Client: The target is a bacterial MoaD/ThiS family protein: MARVKVKTFSVIRDALGADVVEVEVESPGTVGSVLDALLLKYGTALKEKIWDPEAGEMAPFLMRLNDEIIRSKFDMDRSIQDGDQIAIIFPIGGG
The starting nanobody, numbered sequentially along its chain, is: QVQLQESGGGLVQAGGSLRLSCAASGNIVRNNGMGWYRQAPGKEREFVAAIALLGHTYYADSVKGRFTISRDNAKNTVYLQMNSLKPEDTAVYYCASEDGTYWGQGTQVTVSS

Structure prediction before any mutation:
Amino acid sequence: MARVKVKTFSVIRDALGADVVEVEVESPGTVGSVLDALLLKYGTALKEKIWDPEAGEMAPFLMRLNDEIIRSKFDMDRSIQDGDQIAIIFPIGGG
Amino acid sequence: QVQLQESGGGLVQAGGSLRLSCAASGNIVRNNGMGWYRQAPGKEREFVAAIALLGHTYYADSVKGRFTISRDNAKNTVYLQMNSLKPEDTAVYYCASEDGTYWGQGTQVTVSS
């Protein structure tokens, strides 16, 4: 099991009702498996912010894996380790 | 209106295999985490397996190593491959979205010794 802290901002924080959440995923874990664990816990409220149902794929947004910027559409397979931190950076914009 | 339809159930001898299918209307499978649940007579409905939106899979301990959930987004269909079946696996198997919004009508699986 890997424990990952997920820091949230803006509309994501509002959807989760928390600034920081901790999730556990089976090892080996990926950024995608962490997001799936969050989706299981927070359901439709989170899904509406990070998923594009018309395209059937992740909406475009940035995240930070520890000190590295990663992208929702390209980096879901990035490995994670126990104690990693992810920040979900959701662009504030019209829409 | 039926939005999830299971198929592939039947009678099989212990040690055998079955593959269940769950066909969805619209884009239900493509846009949701999906799961399989089962209910034997006189028992509560129990979780069997799930595949999350981004593809992570979960299994009840009683089926780990024997059952495999998968999905085909192009066909809007989720599958449950059931191997090494035991009489204890006898139940009605239900397909559902992970949020509980959509449920199938169920398909009977009977495993004889």
């Amino acid at each position: 099991m890997a424990r990952v802290k997920v820091k949230t901002f803006s509309v994501i924080r509002d959807a989760l009702g928390a600034d920081v959440v901790e999730v556990e995923v089976e090892s080996p874990g990926t950024v995608g498996s962490v997001l799936d664990a969050l989706l299981l816990k927070y359901g439709t409220a989170l899904k509406e912010k990070i998923w594009d149902p018309e395209a059937g794929e992740m909406a475009p947004f940035l995240m930070r894996l520890n000190d590295e910027i990663i992208r929702s559409k390209f980096d879901m397979d990035r490995s994670i380790q126990d104690g990693d931190q992810i920040a979900i950076i959701f662009p504030i914009g019209g829409g | 209106q039926v939005q999830l339809q299971e198929s592939g159930g039947g009678l099989v001898q212990a040690g055998g295999s079955l593959r269940l299918s769950c066909a969805a209307s619209g884009n239900i499978v493509r846009n949701n985490g999906m799961g399989w649940y089962r209910q034997a007579p006189g028992k509560e409905r129990e979780f069997v397996a799930a595949i999350a939106l981004l593809g992570h899979t979960y299994y009840a301990d009683s089926v780990k190593g024997r059952f495999t959930i998968s999905r085909d987004n192009a066909k809007n269909t989720v599958y449950l491959q059931m191997n090494s079946l035991k009489p204890e696996d006898t139940a009605v198997y239900y397909c559902a979205s992970e949020d509980g919004t959509y449920w199938g009508q169920g398909t009977q699986v009977t495993v004889s010794s």

Consultant: All structures and binding outcomes here are computed predictions, not assay measurements.

Client: Does Asn32Gly/Ala52Ile in the binder favour or disfavour binding?

Consultant: It is predicted to disfavour binding, so the starting design remains the running best. There, Asn32 in CDR1 hydrogen-bonds to target Lys47, and Ala52 in CDR2 rests against target Asp36. Glycine cannot supply that side-chain bond, and branched isoleucine may crowd Asp36. The variant has no reliable pose, so both explanations are inferences.

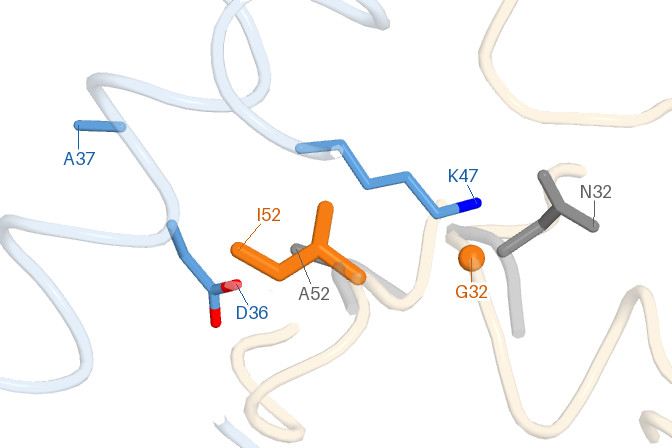
Asn32Gly/Ala52Ile overlaid on the earlier pose near target Asp36 and Lys47, with old side chains gray, new ones orange and target residues blue. Each close-up shows one of several predicted models, with close polar atoms joined by dashes; the text follows the consensus of the predictions, so the two can differ.

Client: Predict the consequence of Leu53Tyr/Gly55Tyr for target engagement.

Consultant: Weaker engagement is expected, with no dependable placement. Both CDR2 residues originally hydrogen-bond through their backbones to Asp36, on a target helix, while Leu53 nestles against target Leu39, Lys47 and Trp51. Bulky rings could distort this close-fitting turn.

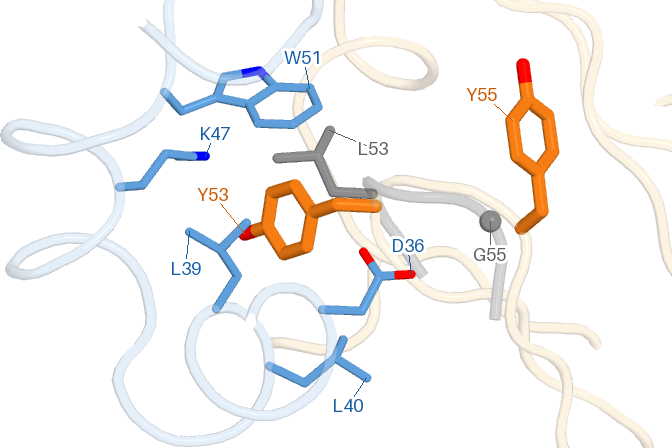
Leu53Tyr/Gly55Tyr near target Asp36, Leu39, Lys47 and Trp51.

Client: Is Asn32Phe/Leu53Trp predicted to strengthen or weaken binding?

Consultant: Predicted to weaken it, leaving the pose uncertain. Phenylalanine cannot reproduce Asn32's hydrogen bond to target Lys47, and tryptophan may be too large for leucine's niche. Either could be responsible.

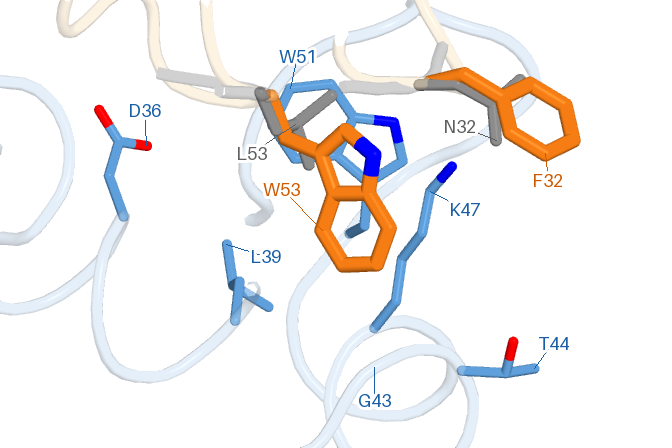
Asn32Phe/Leu53Trp near target Leu39, Lys47 and Trp51.

Client: Suppose Ala52Thr/Tyr58Asp were introduced. What would happen to binding?

Consultant: The prediction is that it would weaken, again without a trustworthy pose. Ala52 sits against target Asp36, which Tyr58, also in CDR2, only grazes. Threonine adds bulk there, and aspartate brings a negative charge near another, both plausible costs.

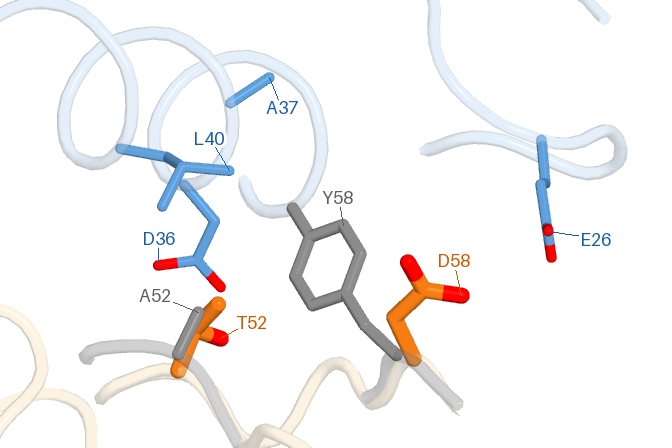
Ala52Thr/Tyr58Asp overlaid on the earlier pose near target Asp36, Ala37 and Leu40.

Client: Comment on whether Ala52Gly/Tyr58Phe favours or disfavours binding.

Consultant: It favours binding in the predictions and becomes the running best. Gly52 only brushes target Asp36 and Leu40, while Phe58 lies against Asp36, Ala37 and Leu40. Shedding a methyl and a hydroxyl may let the ring settle onto this partly hydrophobic patch, though neither swap is isolated. Binder Lys64 gains a salt bridge to target Glu26, and binder Asp99 a hydrogen bond to target Thr44. Binder Leu54 loses contact with target Leu35 and Trp51.

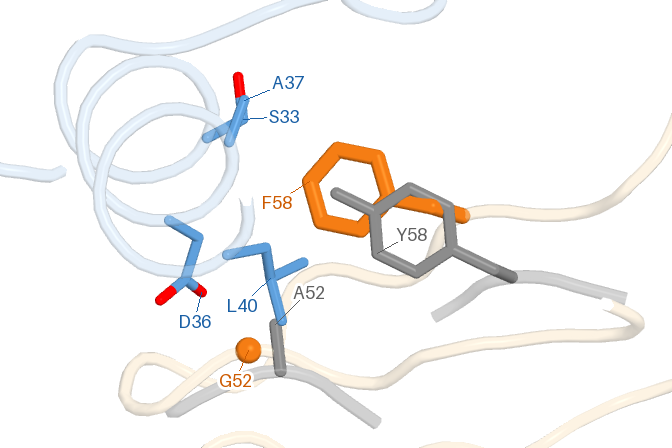
Ala52Gly/Tyr58Phe near target Asp36, Ala37 and Leu40.

Client: What would Asn31Met/Phe58Leu mean for engagement?

Consultant: Much weaker predicted engagement, with no credible pose. Asn31 in CDR1 hydrogen-bonds to target Trp51 and the backbone of target Pro53, rests against that proline, and reaches target Lys47 through its own backbone. Methionine lacks the amide that suits this polar network, while leucine gives up Phe58's flat ring.

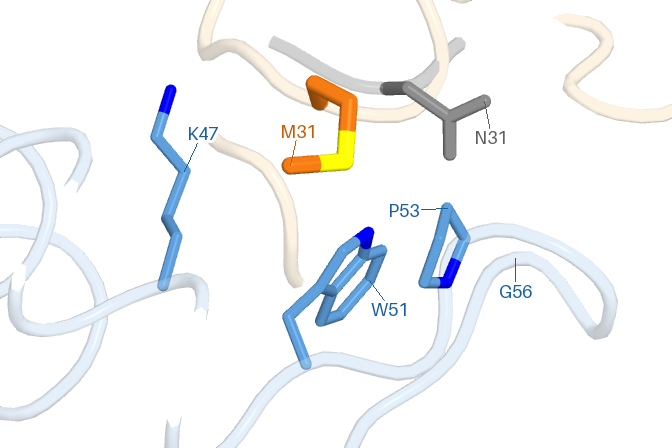
Asn31Met near target Lys47, Trp51 and Pro53.

Client: Would Asn31His/Phe58Ile strengthen or weaken binding?

Consultant: It is predicted to weaken it greatly, and the pose is unresolved. Histidine can hydrogen-bond, but its ring may not match asparagine's geometry against target Trp51 and Pro53. Isoleucine also replaces the ring beside target Leu40, so the blame cannot be assigned.

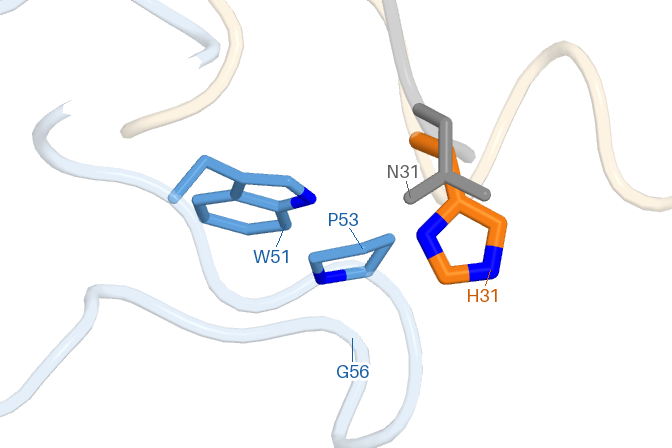
Asn31His near target Trp51, Pro53 and Gly56.

Client: Suppose Arg30Lys were introduced alone. What then?

Consultant: Little change is predicted, and Arg30 stays. This CDR1 arginine hydrogen-bonds to the backbone of target Ala55 and leans on target Gly56. Lysine keeps the charge but only skims target Trp51, Glu54 and Gly56, suggesting that arginine's particular contacts add little.

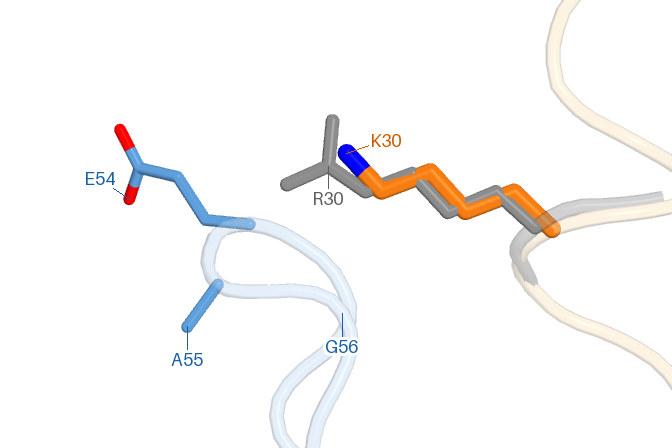
Arg30Lys near target Glu54, Ala55 and Gly56.

Client: Does Asn31Leu/Gly33Tyr favour or disfavour binding?

Consultant: It disfavours predicted binding, and no pose is convincing. Leucine is close to asparagine in size but cannot make its side-chain bonds to target Trp51 and Pro53. Gly33 in CDR1 lies just within reach of target Leu40, where tyrosine may lack room.

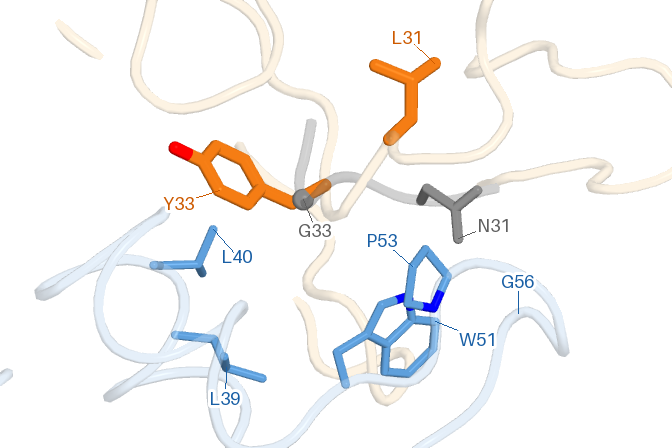
Asn31Leu/Gly33Tyr overlaid on the earlier pose near target Leu40, Trp51 and Pro53.

Client: Predict the consequence of Asn31Tyr/His56Lys.

Consultant: Engagement is expected to be far weaker, with no reliable pose. Besides Asn31's network, this disturbs His56 in CDR2, which fits against target Gly32, Ser33 and Asp36, hydrogen-bonding to Asp36 and the backbones of the other two. Lysine complements Asp36's charge, but its flexible chain probably cannot copy that fit.

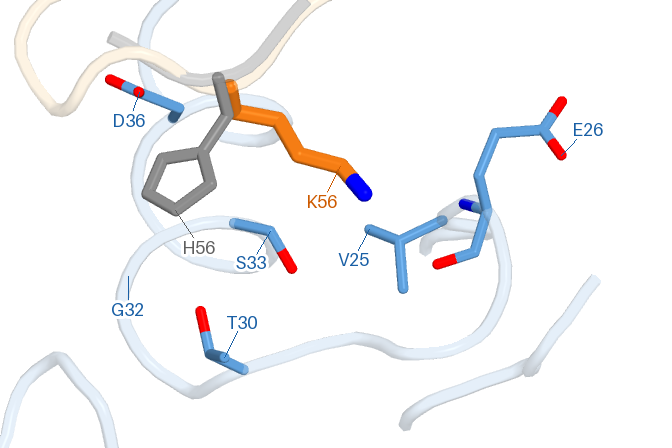
His56Lys overlaid on the earlier pose near target Gly32, Ser33 and Asp36.

Client: Is Phe58Asn predicted to strengthen or weaken binding?

Consultant: Predicted to strengthen it, making this the running best. Asn58 gives up the ring's contacts and holds no lasting ones itself. Binder Leu54 regains target Leu35 and Trp51, binder Arg30 trades its backbone bond with target Ala55 for one with Pro53, and binder Asp99 loses target Thr44. The gain may come from the binder resettling. The ring is apparently dispensable, which casts more suspicion on the Asn31 swaps paired with Phe58Leu and Phe58Ile.

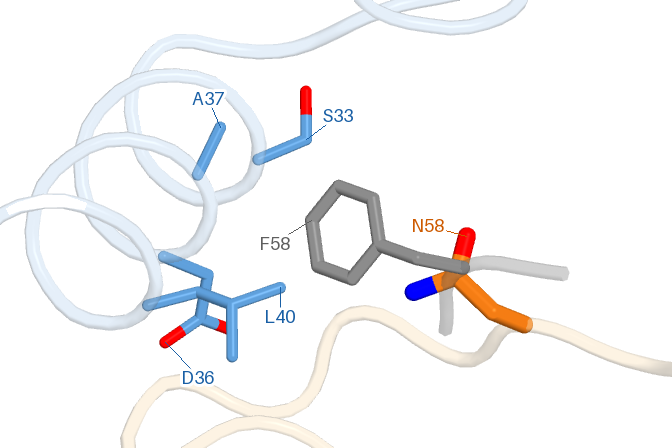
Phe58Asn near target Asp36, Ala37 and Leu40.

Client: What would happen to binding with Arg30Lys/Met34Val?

Consultant: It would weaken, according to the prediction. Lys30 still touches target Gly56 but drops arginine's bonds to the backbones of target Pro53 and Glu54. Neither residue at position 34, in CDR1, keeps contact with the target. Since Arg30Lys was neutral on an earlier design, valine may be unsettling the loop's support, though that is unproven.

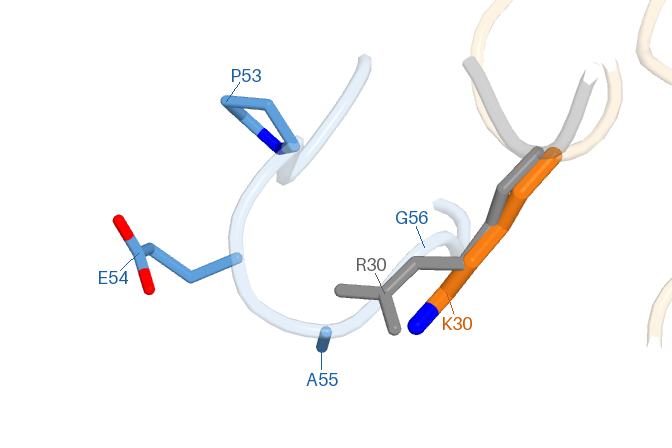
Arg30Lys near target Pro53, Glu54 and Gly56.

Client: Comment on whether Gly52Arg/Gly55Glu favours binding.

Consultant: It strongly disfavours binding in the model, and the placement becomes unreliable. Gly52 lies just beside target Asp36, and Gly55's backbone hydrogen-bonds to it. Arginine may not fit, while glutamate could repel Asp36 or strain the turn.

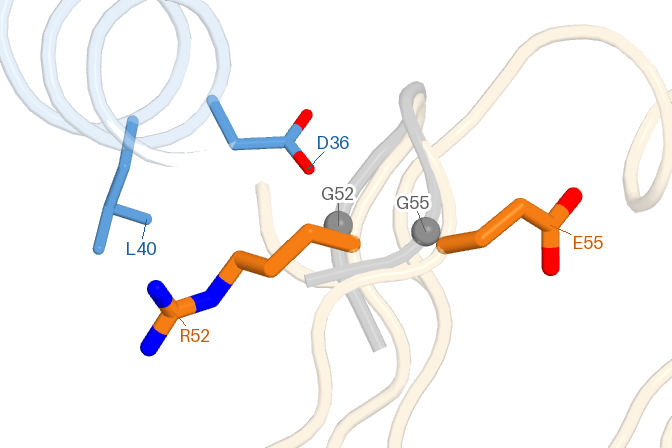
Gly52Arg/Gly55Glu near target Asp36 and Leu40.

Client: What consequence do you predict for Ile28Phe/Arg30Lys?

Consultant: Essentially no change in predicted engagement, so neither swap is kept. Position 28 in CDR1 has no persistent target contact with either side chain. Lys30 retains target Gly56 and the bond to Glu54's backbone, losing the one to Pro53. Lysine again seems tolerated, which points further toward Met34Val in round twelve.

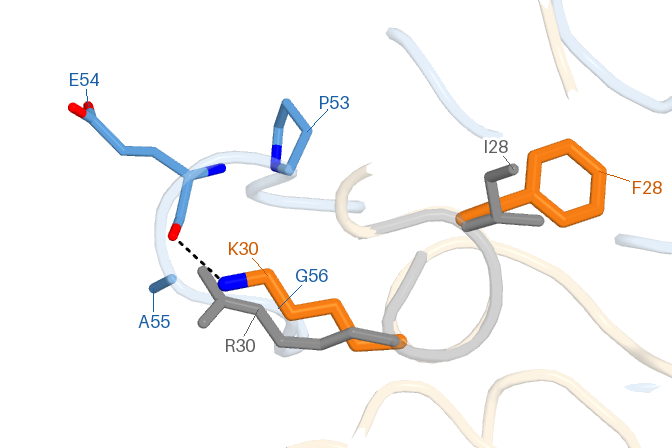
Ile28Phe/Arg30Lys near target Pro53, Glu54 and Gly56.

Client: Is Val29Leu/Asn58Phe predicted to strengthen or weaken binding?

Consultant: Predicted to strengthen it greatly, and it becomes the running best. Phe58 returns to target Asp36, Ala37 and Leu40. Binder Ala50 now meets target Leu40, and Asp99 in CDR3 gains a hydrogen bond to target Thr44 and a salt bridge to Lys47. Binder Arg30 loses its bond to target Pro53, and binder Leu54 loses target Leu35 and Trp51.

This design differs from round five's only by Val29Leu, so leucine appears to matter, at least alongside Phe58. Neither valine nor leucine at this CDR1 position holds a target contact, so any benefit is presumably indirect, perhaps through loop shape.

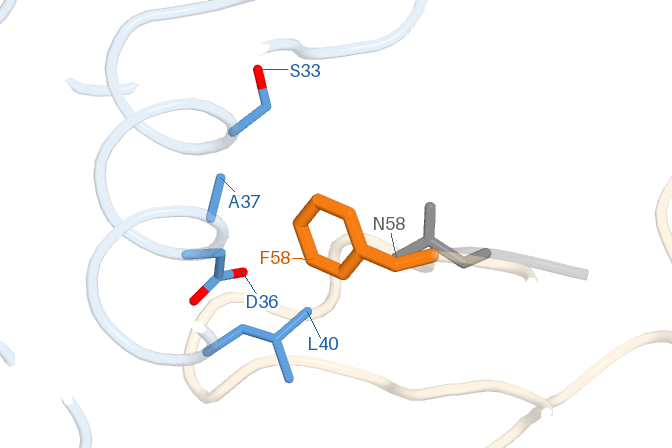
Asn58Phe near target Asp36, Ala37 and Leu40.

Client: Suppose Gly52Arg were introduced by itself. What would happen?

Consultant: Predicted binding would weaken sharply, with no dependable pose. Glycine only grazes target Asp36, and although arginine offers the opposite charge, there is probably no space for it. This swap alone could account for round thirteen.

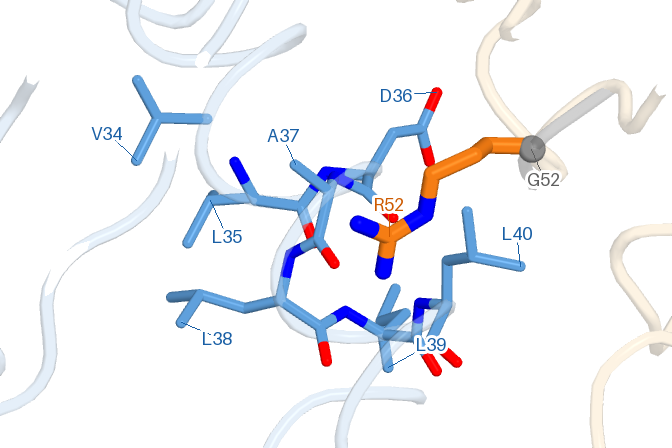
Gly52Arg overlaid on the earlier pose near target Asp36, Leu39 and Leu40.

Client: Does Leu54Pro/Asp99Arg favour or disfavour binding?

Consultant: It is predicted to disfavour binding heavily, leaving no credible pose. Leu54 in CDR2 sits against target Gly32, Asp36 and Met58, and its backbone hydrogen-bonds to Asp36. Proline lacks the backbone NH for such a bond. Arginine replaces Asp99, the partner of target Thr44 and Lys47, turning likely attraction to the lysine into repulsion. Either could be enough.

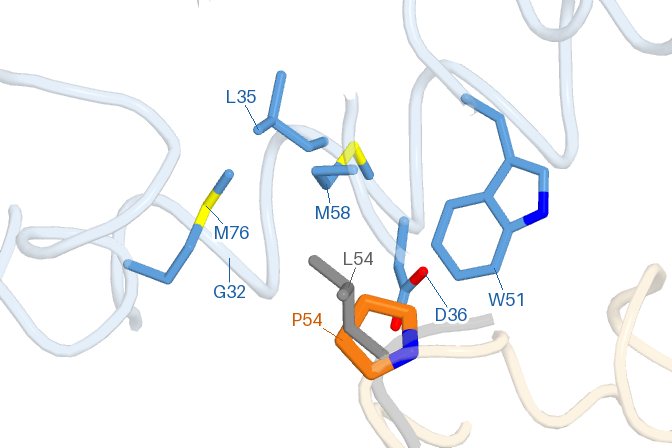
Leu54Pro overlaid on the earlier pose near target Gly32, Asp36 and Met58.

Client: Which design is best overall?

Consultant: Round fifteen's, carrying Val29Leu/Ala52Gly/Tyr58Phe. Its predicted binding is far better than the start's, with moderate confidence in the interface. Its sequence is: QVQLQESGGGLVQAGGSLRLSCAASGNILRNNGMGWYRQAPGKEREFVAAIGLLGHTFYADSVKGRFTISRDNAKNTVYLQMNSLKPEDTAVYYCASEDGTYWGQGTQVTVSS

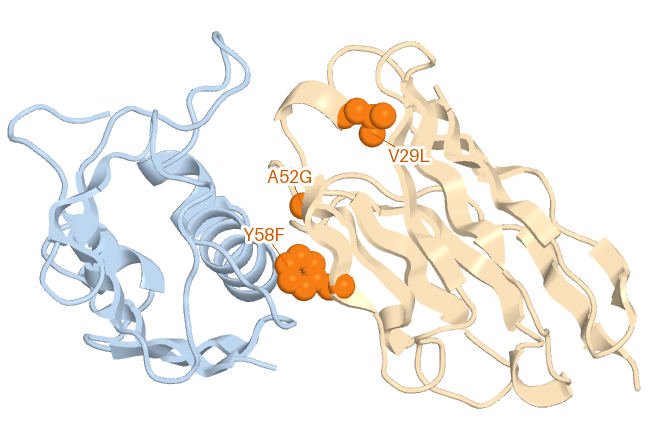
The final complex, with the target pale blue, the binder pale orange and side chains that differ from the start as orange spheres.

Client: What does this target want from a binder?

Consultant: The predictions favour a compact CDR2 turn around target Asp36, with backbone hydrogen bonds from binder positions 53 to 56. That means leucines at 53 and 54 for hydrophobic contact, glycine at 55, histidine at 56 and minimal bulk at 52. In CDR1, they favour Asn31's amide against target Trp51 and Pro53, and Asn32's against target Lys47. Acidic Asp99 complements that lysine, and framework Lys64 pairs with target Glu26.

Binder Phe58 joins Ala50 and Glu98 around target Leu40 and does best with Leu29, whereas asparagine beats it when position 29 is valine. Position 30 accepts arginine or lysine.

The predictions argue most directly against arginine at 52. They also discourage enlarging the CDR2 turn, proline at 54, replacing Asn31 or Asn32, valine at 34 and reversing the charge at 99, though those warnings all rest on paired swaps.